# Mutations in a nanobody designed against a hydrogenase maturation protease

Target, a hydrogenase maturation protease from Anaerolineae: MRGIAVSRVLVIGYGNPSRRDDGVGHYVVKALRRRSGEVVDVLSFHQLVPELAERVADYDLVIFVDAHTNAYGEGLEIRPLRPDQGPSALSHHVRPEMVLAMAKALYGGEPRAFVFSIRGYDFGFGTELSEGTRKHADMAIERILEMVRNRGHGQGDRLSM

Starting nanobody, numbered sequentially like the target: QVQLQESGGGLVQAGGSLRLSCAASGSIPNPLAVGWYRQAPGKLRELVAAIVLEIYKYYADSVKGRFTISRDNAKNTVYLQMNSLKAEDTAVYYCNAKRLENGKFQEYWGQGTQVTVSS

A model of the two together, with the target as the first chain:
Amino acid sequence: MRGIAVSRVLVIGYGNPSRRDDGVGHYVVKALRRRSGEVVDVLSFHQLVPELAERVADYDLVIFVDAHTNAYGEGLEIRPLRPDQGPSALSHHVRPEMVLAMAKALYGGEPRAFVFSIRGYDFGFGTELSEGTRKHADMAIERILEMVRNRGHGQGDRLSM
Amino acid sequence: QVQLQESGGGLVQAGGSLRLSCAASGSIPNPLAVGWYRQAPGKLRELVAAIVLEIYKYYADSVKGRFTISRDNAKNTVYLQMNSLKAEDTAVYYCNAKRLENGKFQEYWGQGTQVTVSS
């Protein structure tokens, strides 16, 4: 049912959905699943896993969505990502840059990639986002939909902070 | 520059085993991936097995359960133990290493070693 698309887009939300604002990536993915039809593929995880590298390698644009806790940071921080293995491969957690590095090394994939880090305020036990985080997440959703529309129409990258 | 040299190829009967070795002429510090590719006549080169980020082991579906990759850091050597060999495993096997440095991929290839599995 997918139409002829110029770009394949994947959005990956990750974090702990039982820890309120740490679940913001899941909230964004859920909203995109409803609003983007089949234009954007979406995945949700508690933590990133190495097996994502194969999936990621098949896309032209990959957007990772998580929470951040920097009190002096913006409510929505958007950063381009490059493959990176980090200082040690013995870490117990997989970062977006490592997924990109594995995608390149194993499968030859070179998607453009960004992380959308959304400021969290409340990380207590629970499933509901704080009002502040929800507002930032809604901005992230609109920004992702704009990016997808522009890539699908060849409008170039309109990412600006 | 680091050079990679494969050894251990040859002719073997189906069901047999071979162990390939890949020796590096120097150290590749903190490699992103080290492993083995193969290319049969008329086919594209394909990834067979790799050690990625020092601890994750990848195997192509066609070799899972039969091939084992390992690494000896003290000897700068990567091994591919190939058991239960099939005619379909006949190919030139290439050692490969990849490193990220300052955002750039550096890639090293050996010259290849022939593996021929007779039926």
């Amino acid at each position: 049912m997918r139409g002829i698309a110029v770009s394949r887009v994947l959005v990956i939300g990750y974090g702990n959905p039982s820890r309120r604002d740490d679940g913001v990536g899941h909230y964004v993915v859920k909203a995109l699943r409803r609003r983007s039809g089949e234009v954007v593929d979406v995945l949700s995880f508690h933590q990133l896993v190495p097996e994502l590298a194969e999936r990621v390698a098949d896309y032209d644009l990959v957007i990772f969505v998580d929470a951040h806790t920097n009190a002096y940071g913006e409510g929505l921080e958007i950063r381009p990502l490059r493959p990176d293995q980090g200082p040690s491969a013995l870490s117990h957690h997989v970062r977006p840059e490592m997924v990109l590095a594995m995608a390149k090394a194993l499968y030859g994939g070179e998607p453009r990639a960004f992380v959308f880090s959304i400021r969290g305020y409340d990380f207590g036990f629970g499933t509901e986002l704080s009002e502040g985080t929800r507002k930032h997440a809604d901005m992230a959703i609109e920004r992702i939909l704009e990016m997808v529309r522009n890539r699908g129409h060849g409008q170039g990258d309109r990412l600006s902070m | 520059q680091v050079q990679l040299q494969e050894s251990g190829g040859g002719l073997v009967q189906a069901g047999g085993s071979l162990r390939l070795s890949c020796a590096a002429s120097g150290s590749i510090p903190n490699p992103l991936a080290v492993g083995w590719y193969r290319q049969a006549p008329g086919k594209l080169r394909e990834l067979v097995a790799a050690i990625v980020l020092e601890i994750y082991k990848y195997y192509a579906d066609s070799v899972k359960g039969r091939f084992t990759i390992s690494r000896d850091n003290a000897k700068n050597t990567v091994y591919l133990q190939m058991n239960s060999l099939k005619a379909e495993d006949t190919a030139v096997y290439y050692c490969n290493a990849k490193r990220l440095e300052n955002g750039k991929f550096q890639e090293y290839w050996g010259q290849g070693t022939q593996v021929t599995v007779s039926s």

All structures and outcomes described here are computed predictions, not measurements.

1. The I55N+Y56A+L100H+F105I mutant is predicted to perform far worse than the starting design, which is the current lead. It has no reliable pose. In the lead, nanobody Y56 rests on target P50, L100 on target P83 and D84, and F105 on target K104. Smaller or more polar replacements probably erode this packing.

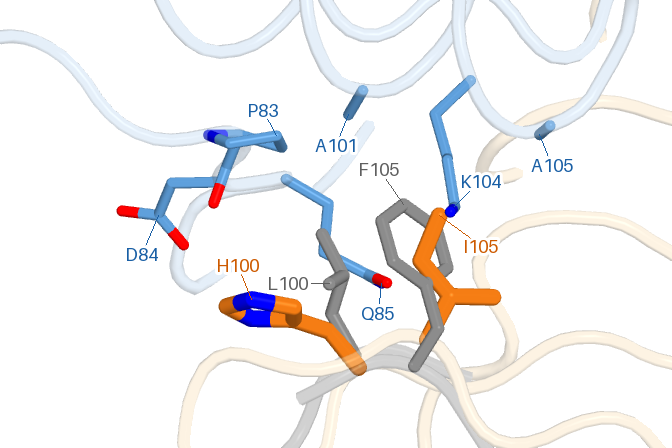
L100H and F105I near target P83, D84 and K104, with old side chains gray, new ones orange and target residues blue. The close-ups each come from a single predicted structure, whose polar contacts are dashed; the text counts only contacts that most of the models share.

2. In the N30Y+V52G+L100I+G103Y mutant, the modelled interaction is weakened. The lead's N30 hydrogen-bonds to target Q85, and its V52 lies against target M102 and L106. Glycine offers no side chain to cover that hydrophobic pair, but the mutant's position is too uncertain to confirm this as the cause.

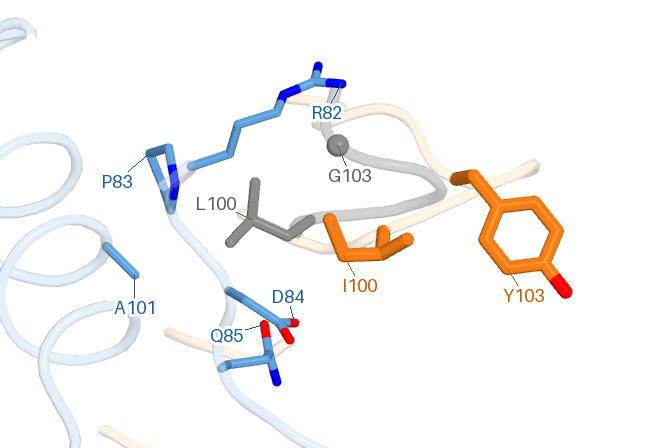
L100I and G103Y near target R82, P83 and D84.

3. The L32F+L100D mutant shows poorer predicted binding, without a dependable pose. In CDR1, the lead's L32 touches target Q85, A101 and A105. In CDR3, aspartate replaces a leucine that lies against target P83 and D84, so repulsion from D84 is plausible. The effect of L32F cannot be separated out.

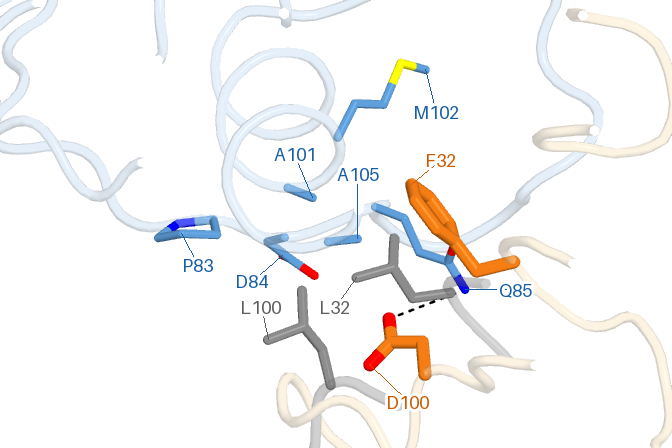
L32F and L100D near target P83, D84, A101 and A105.

4. For L32P+L53R+I55T+K98R, the prediction is severely impaired binding and no settled placement. The lead's L53 meets target A89 and M102, while its K98 leans on target A105. Charged arginine at 53 and a short, rigid proline at 32 may suit this largely nonpolar surface poorly.

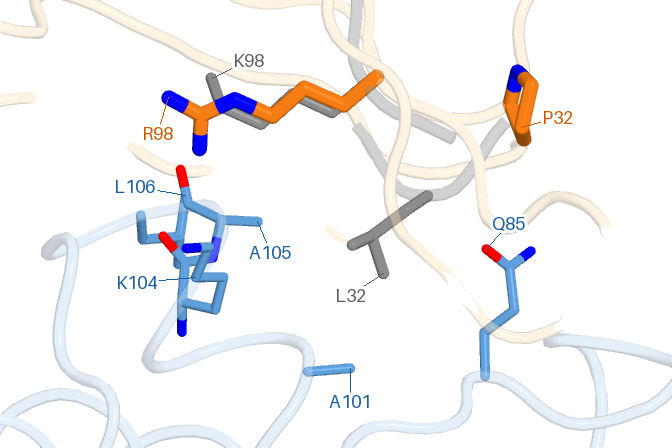
K98R and L32P near target Q85, A101 and A105.

5. The L32F+Y56K+Y58Q+K98L mutant is expected to perform far worse than the current lead. Its binding geometry is unresolved. The lead's CDR2 tyrosines, Y56 and Y58, lie against target P50 and Y107 respectively, and flexible polar chains probably substitute badly for their broad rings.

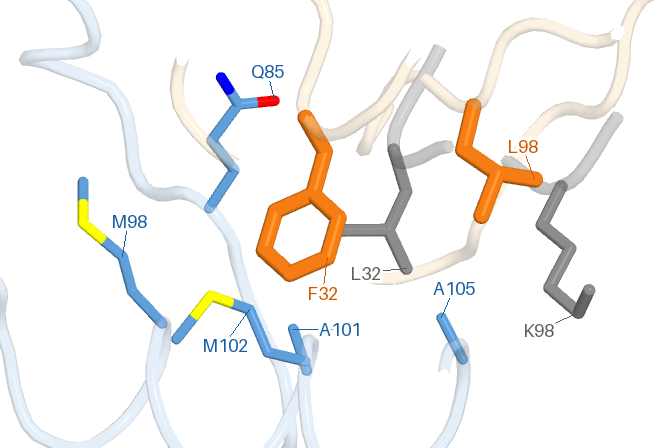
L32F and K98L near target A101, M102 and A105.

6. With L32G+L53Y, the computed interaction is greatly weakened and no convincing complex forms. Glycine removes the nanobody side chain covering target A101 and A105, while tyrosine adds bulk beside target A89 and M102. A gap, crowding or both could be responsible.

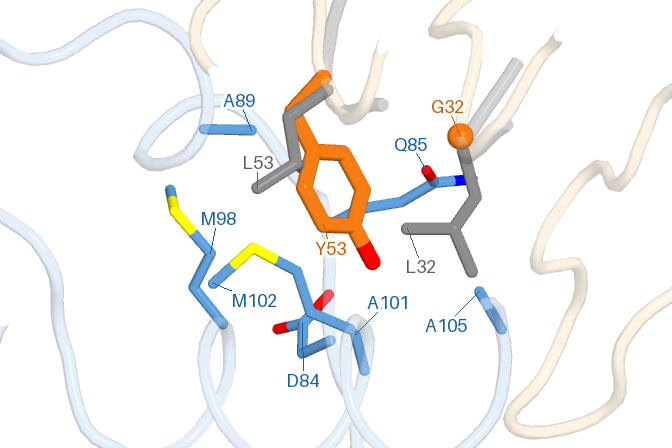
L53Y and L32G near target A89, A101, M102 and A105.

7. The L32S+F105W mutant shows much poorer predicted binding, again with an uncertain pose. Serine is small and polar where the lead's leucine covers the alanines of a target helix. Tryptophan keeps an aromatic ring at nanobody position 105 but may be too large for the site beside target K104.

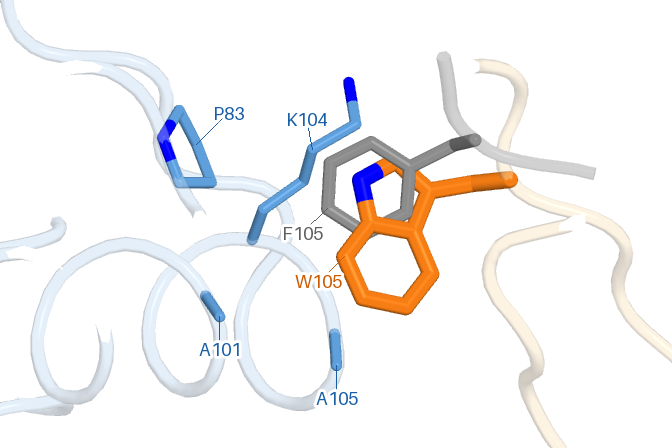
F105W near target A101, K104 and A105.

8. The model gives N30S+L32Y+E54V+K98Y impaired binding. The mutations alter nanobody side chains that meet target Q85, A89, A101 and A105, and no trustworthy pose shows which change matters. The starting design remains the current lead.

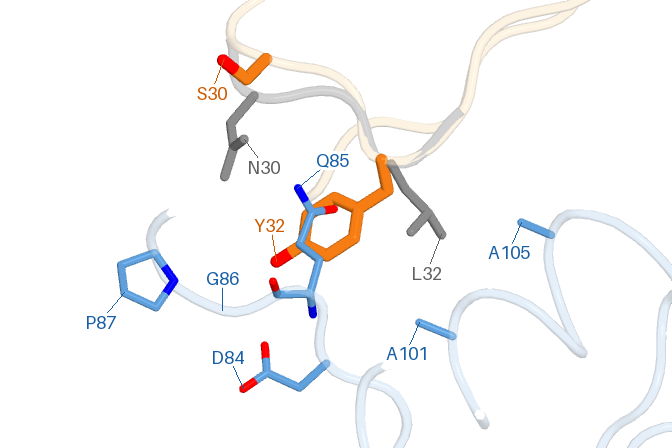
L32Y and N30S near target Q85, A101 and A105.

9. The P31F+L32F mutant is predicted to perform far better than the current lead and replaces it. Nanobody F32 keeps the leucine's contacts with target Q85, A101 and A105 and also reaches M102, a good hydrophobic partner for a ring. Nanobody G103 gains a backbone hydrogen bond to target K104, although N30 loses its backbone bond to target Q85, L53 leaves target M102 and E54 leaves target A89. The new F31 makes no lasting contact, so removing the proline may help by reshaping CDR1. L32F also appears in mutants 3 and 5, so it may need P31F or may have been outweighed there.

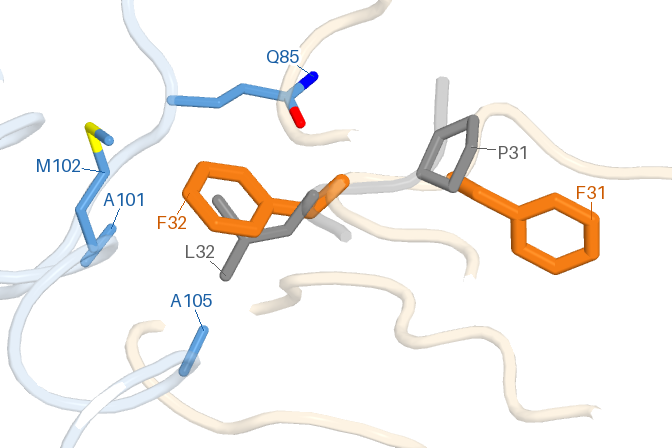
L32F and P31F near target Q85, A101, M102 and A105.

10. In the Y56R+L100R mutant, the predicted interaction is much weaker and the pose is unreliable. The lead's Y56 covers target P50, and its L100 lies along the target loop from P83 to Q85. Despite nearby acidic residues, both sites appear to prefer uncharged packing.

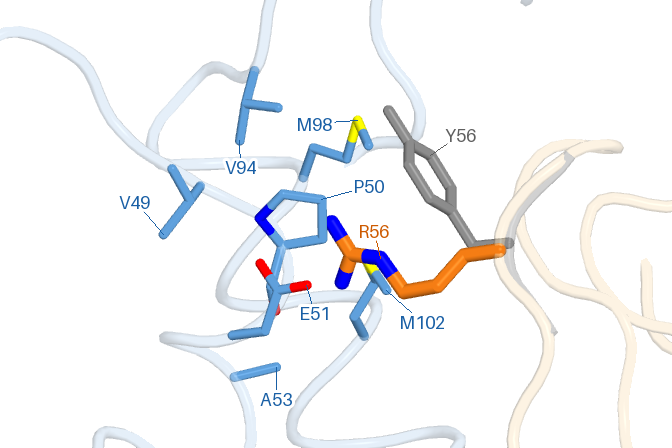
Y56R near target P50, E51, M98 and M102.

11. The L53I+Y58W+K98Y+N102F mutant shows far poorer modelled binding. It docks differently: nanobody position 58 moves from target L106 and Y107 to E77 and R79, and position 98 moves from target A105 to R82 and R112. The backbone hydrogen bond between nanobody N102 and target R82 disappears. The new contacts apparently cannot make up for the original ones.

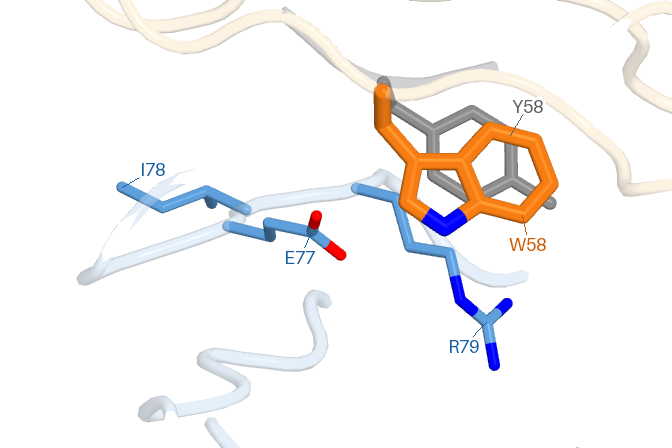
Y58W near target E77, I78 and R79.

12. For N102Y+F105L, the model predicts strongly impaired binding and no clear placement. The lead's N102 bonds to target R82 through a backbone interaction, which a bulky tyrosine could disturb. Its F105 spreads across target K104 and A105, where leucine would offer less surface.

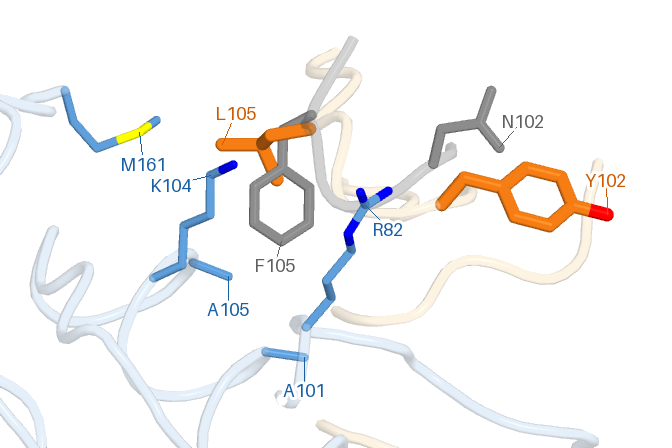
F105L and N102Y near target R82, K104 and A105.

13. The N30S+K57I+K104E+Q106T mutant is predicted to outperform the current lead and takes its place. None of the new side chains holds a steady contact, so contacts do not explain the gain. The nanobody's old K104 only brushes the target's own K104, and switching it to glutamate may relieve repulsion between like charges.

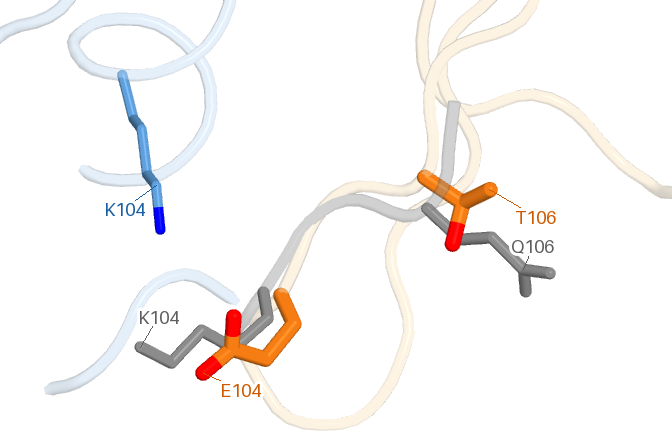
K104E and Q106T near target K104.

14. With F32L+F105K, the computed interaction is sharply weakened and the pose becomes doubtful. The lead's F32 and F105 both press on target A101 and A105. Shrinking one and charging the other probably uncovers this helical face, and the new lysine may also be repelled by target K104.

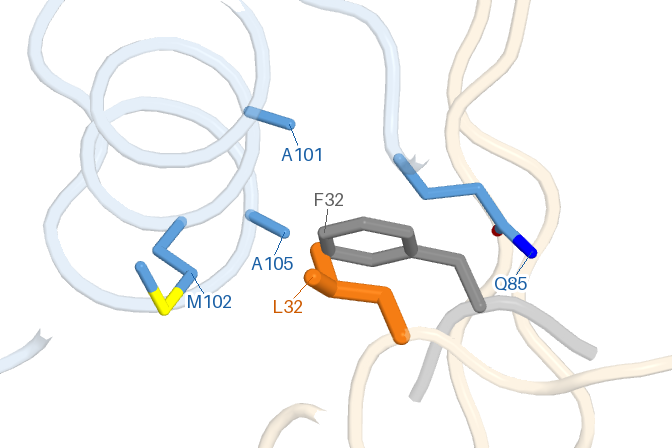
F32L near target Q85, A101, M102 and A105.

15. The P29S+L53P mutant shows better predicted binding and becomes the current lead. Neither new residue stays in touch with the target, and nanobody position 53 gives up its contact with target Q85. Instead, nanobody F32 extends to target M98, I55 to target P50 and Y56 to target E51. Removing a proline from CDR1 and adding one to CDR2 may seat these neighbors better.

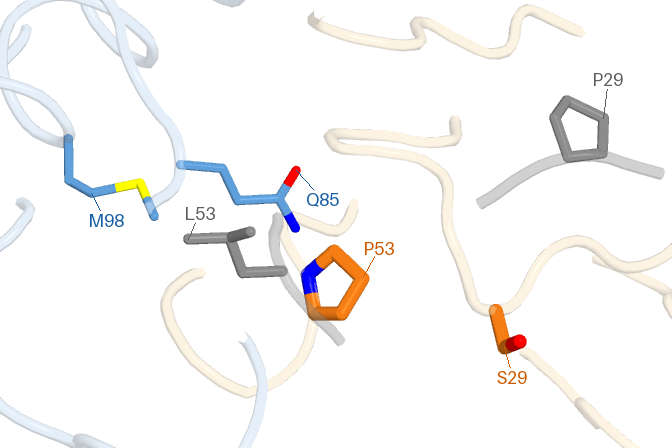
L53P and P29S near target Q85 and M98.

16. The prediction for I55F+G103V+E104M+F105K is heavily impaired binding. Nanobody position 55 shifts from target P50 to M98. Methionine forfeits the salt bridge that the lead's E104 now forms with target K104, and lysine loses F105's packing on target A101, K104 and A105. Nanobody Y58 also leaves target L106, and L100 trades target P83 for A101. A new hydrogen bond from nanobody K98 to the backbone of target A105 seems too little to compensate.

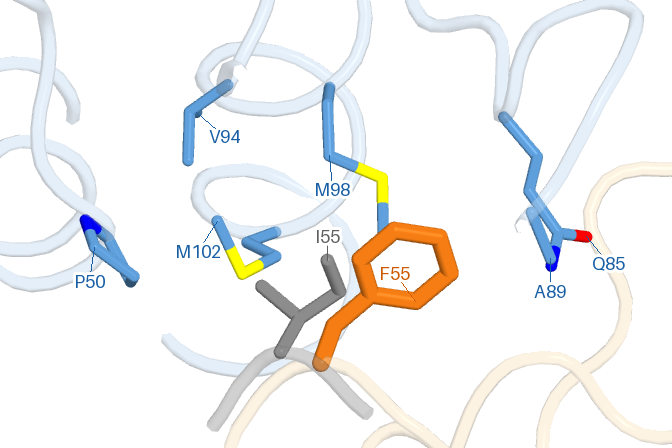
I55F near target P50, M98 and M102.

17. The V52W+Y58Q mutant is expected to perform far worse than the current lead and has no credible pose. The lead's V52 and Y58 both meet target L106, with Y58 also against target Y107. Tryptophan may overfill the valine's space, while glutamine removes a ring from a hydrophobic patch.

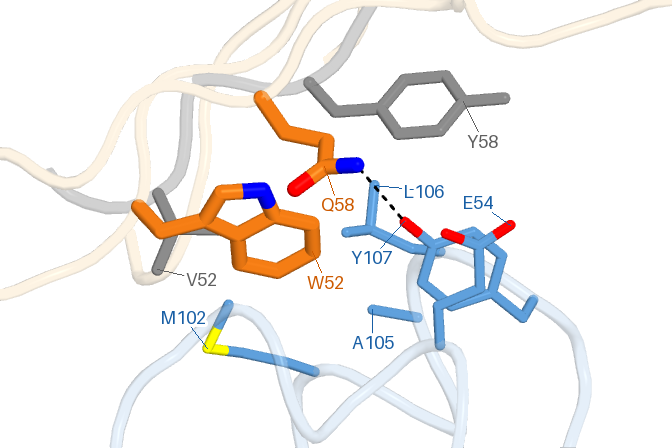
Y58Q and V52W near target M102, L106 and Y107.

The best design is mutant 15, which carries P29S+N30S+P31F+L32F+L53P+K57I+K104E+Q106T. It has a confidently modelled interface and is predicted to bind far better than the start.

Final nanobody: QVQLQESGGGLVQAGGSLRLSCAASGSISSFFAVGWYRQAPGKLRELVAAIVPEIYIYYADSVKGRFTISRDNAKNTVYLQMNSLKAEDTAVYYCNAKRLENGEFTEYWGQGTQVTVSS

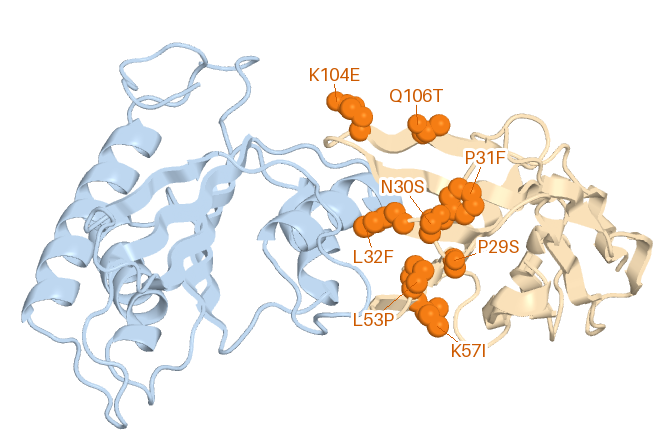
The final complex, with the target pale blue, the nanobody pale orange and side chains that differ from the start as orange spheres.

The predictions favor broad hydrophobic cover of the target's helical surface from M98 to Y107. On the nanobody, this means phenylalanine at 32, introduced together with F31, over target M98, A101, M102 and A105, and phenylalanine at 105 over target A101, K104 and A105. Compact V52 and framework L47 meet target L106. Tyrosines serve at 56, against target P50, E51, M102 and L106, and at 58, against target L106 and Y107, while I55 adds packing on target P50.

At the rim, the favored nanobody residues are leucine at 100 against target P83 and D84, lysine at 98 against target A105, asparagine at 102 with its backbone bond to target R82, and glutamate at 104 opposite target K104. Proline changes in CDR1 and CDR2 accompany predicted gains even without steady contacts of their own.

The predictions disfavor small residues at nanobody position 32, charges at 56, 100 or 105, loss of the ring at 58, and glycine or tryptophan at 52. Because every mutant combines several changes, these preferences are inferences and not isolated effects.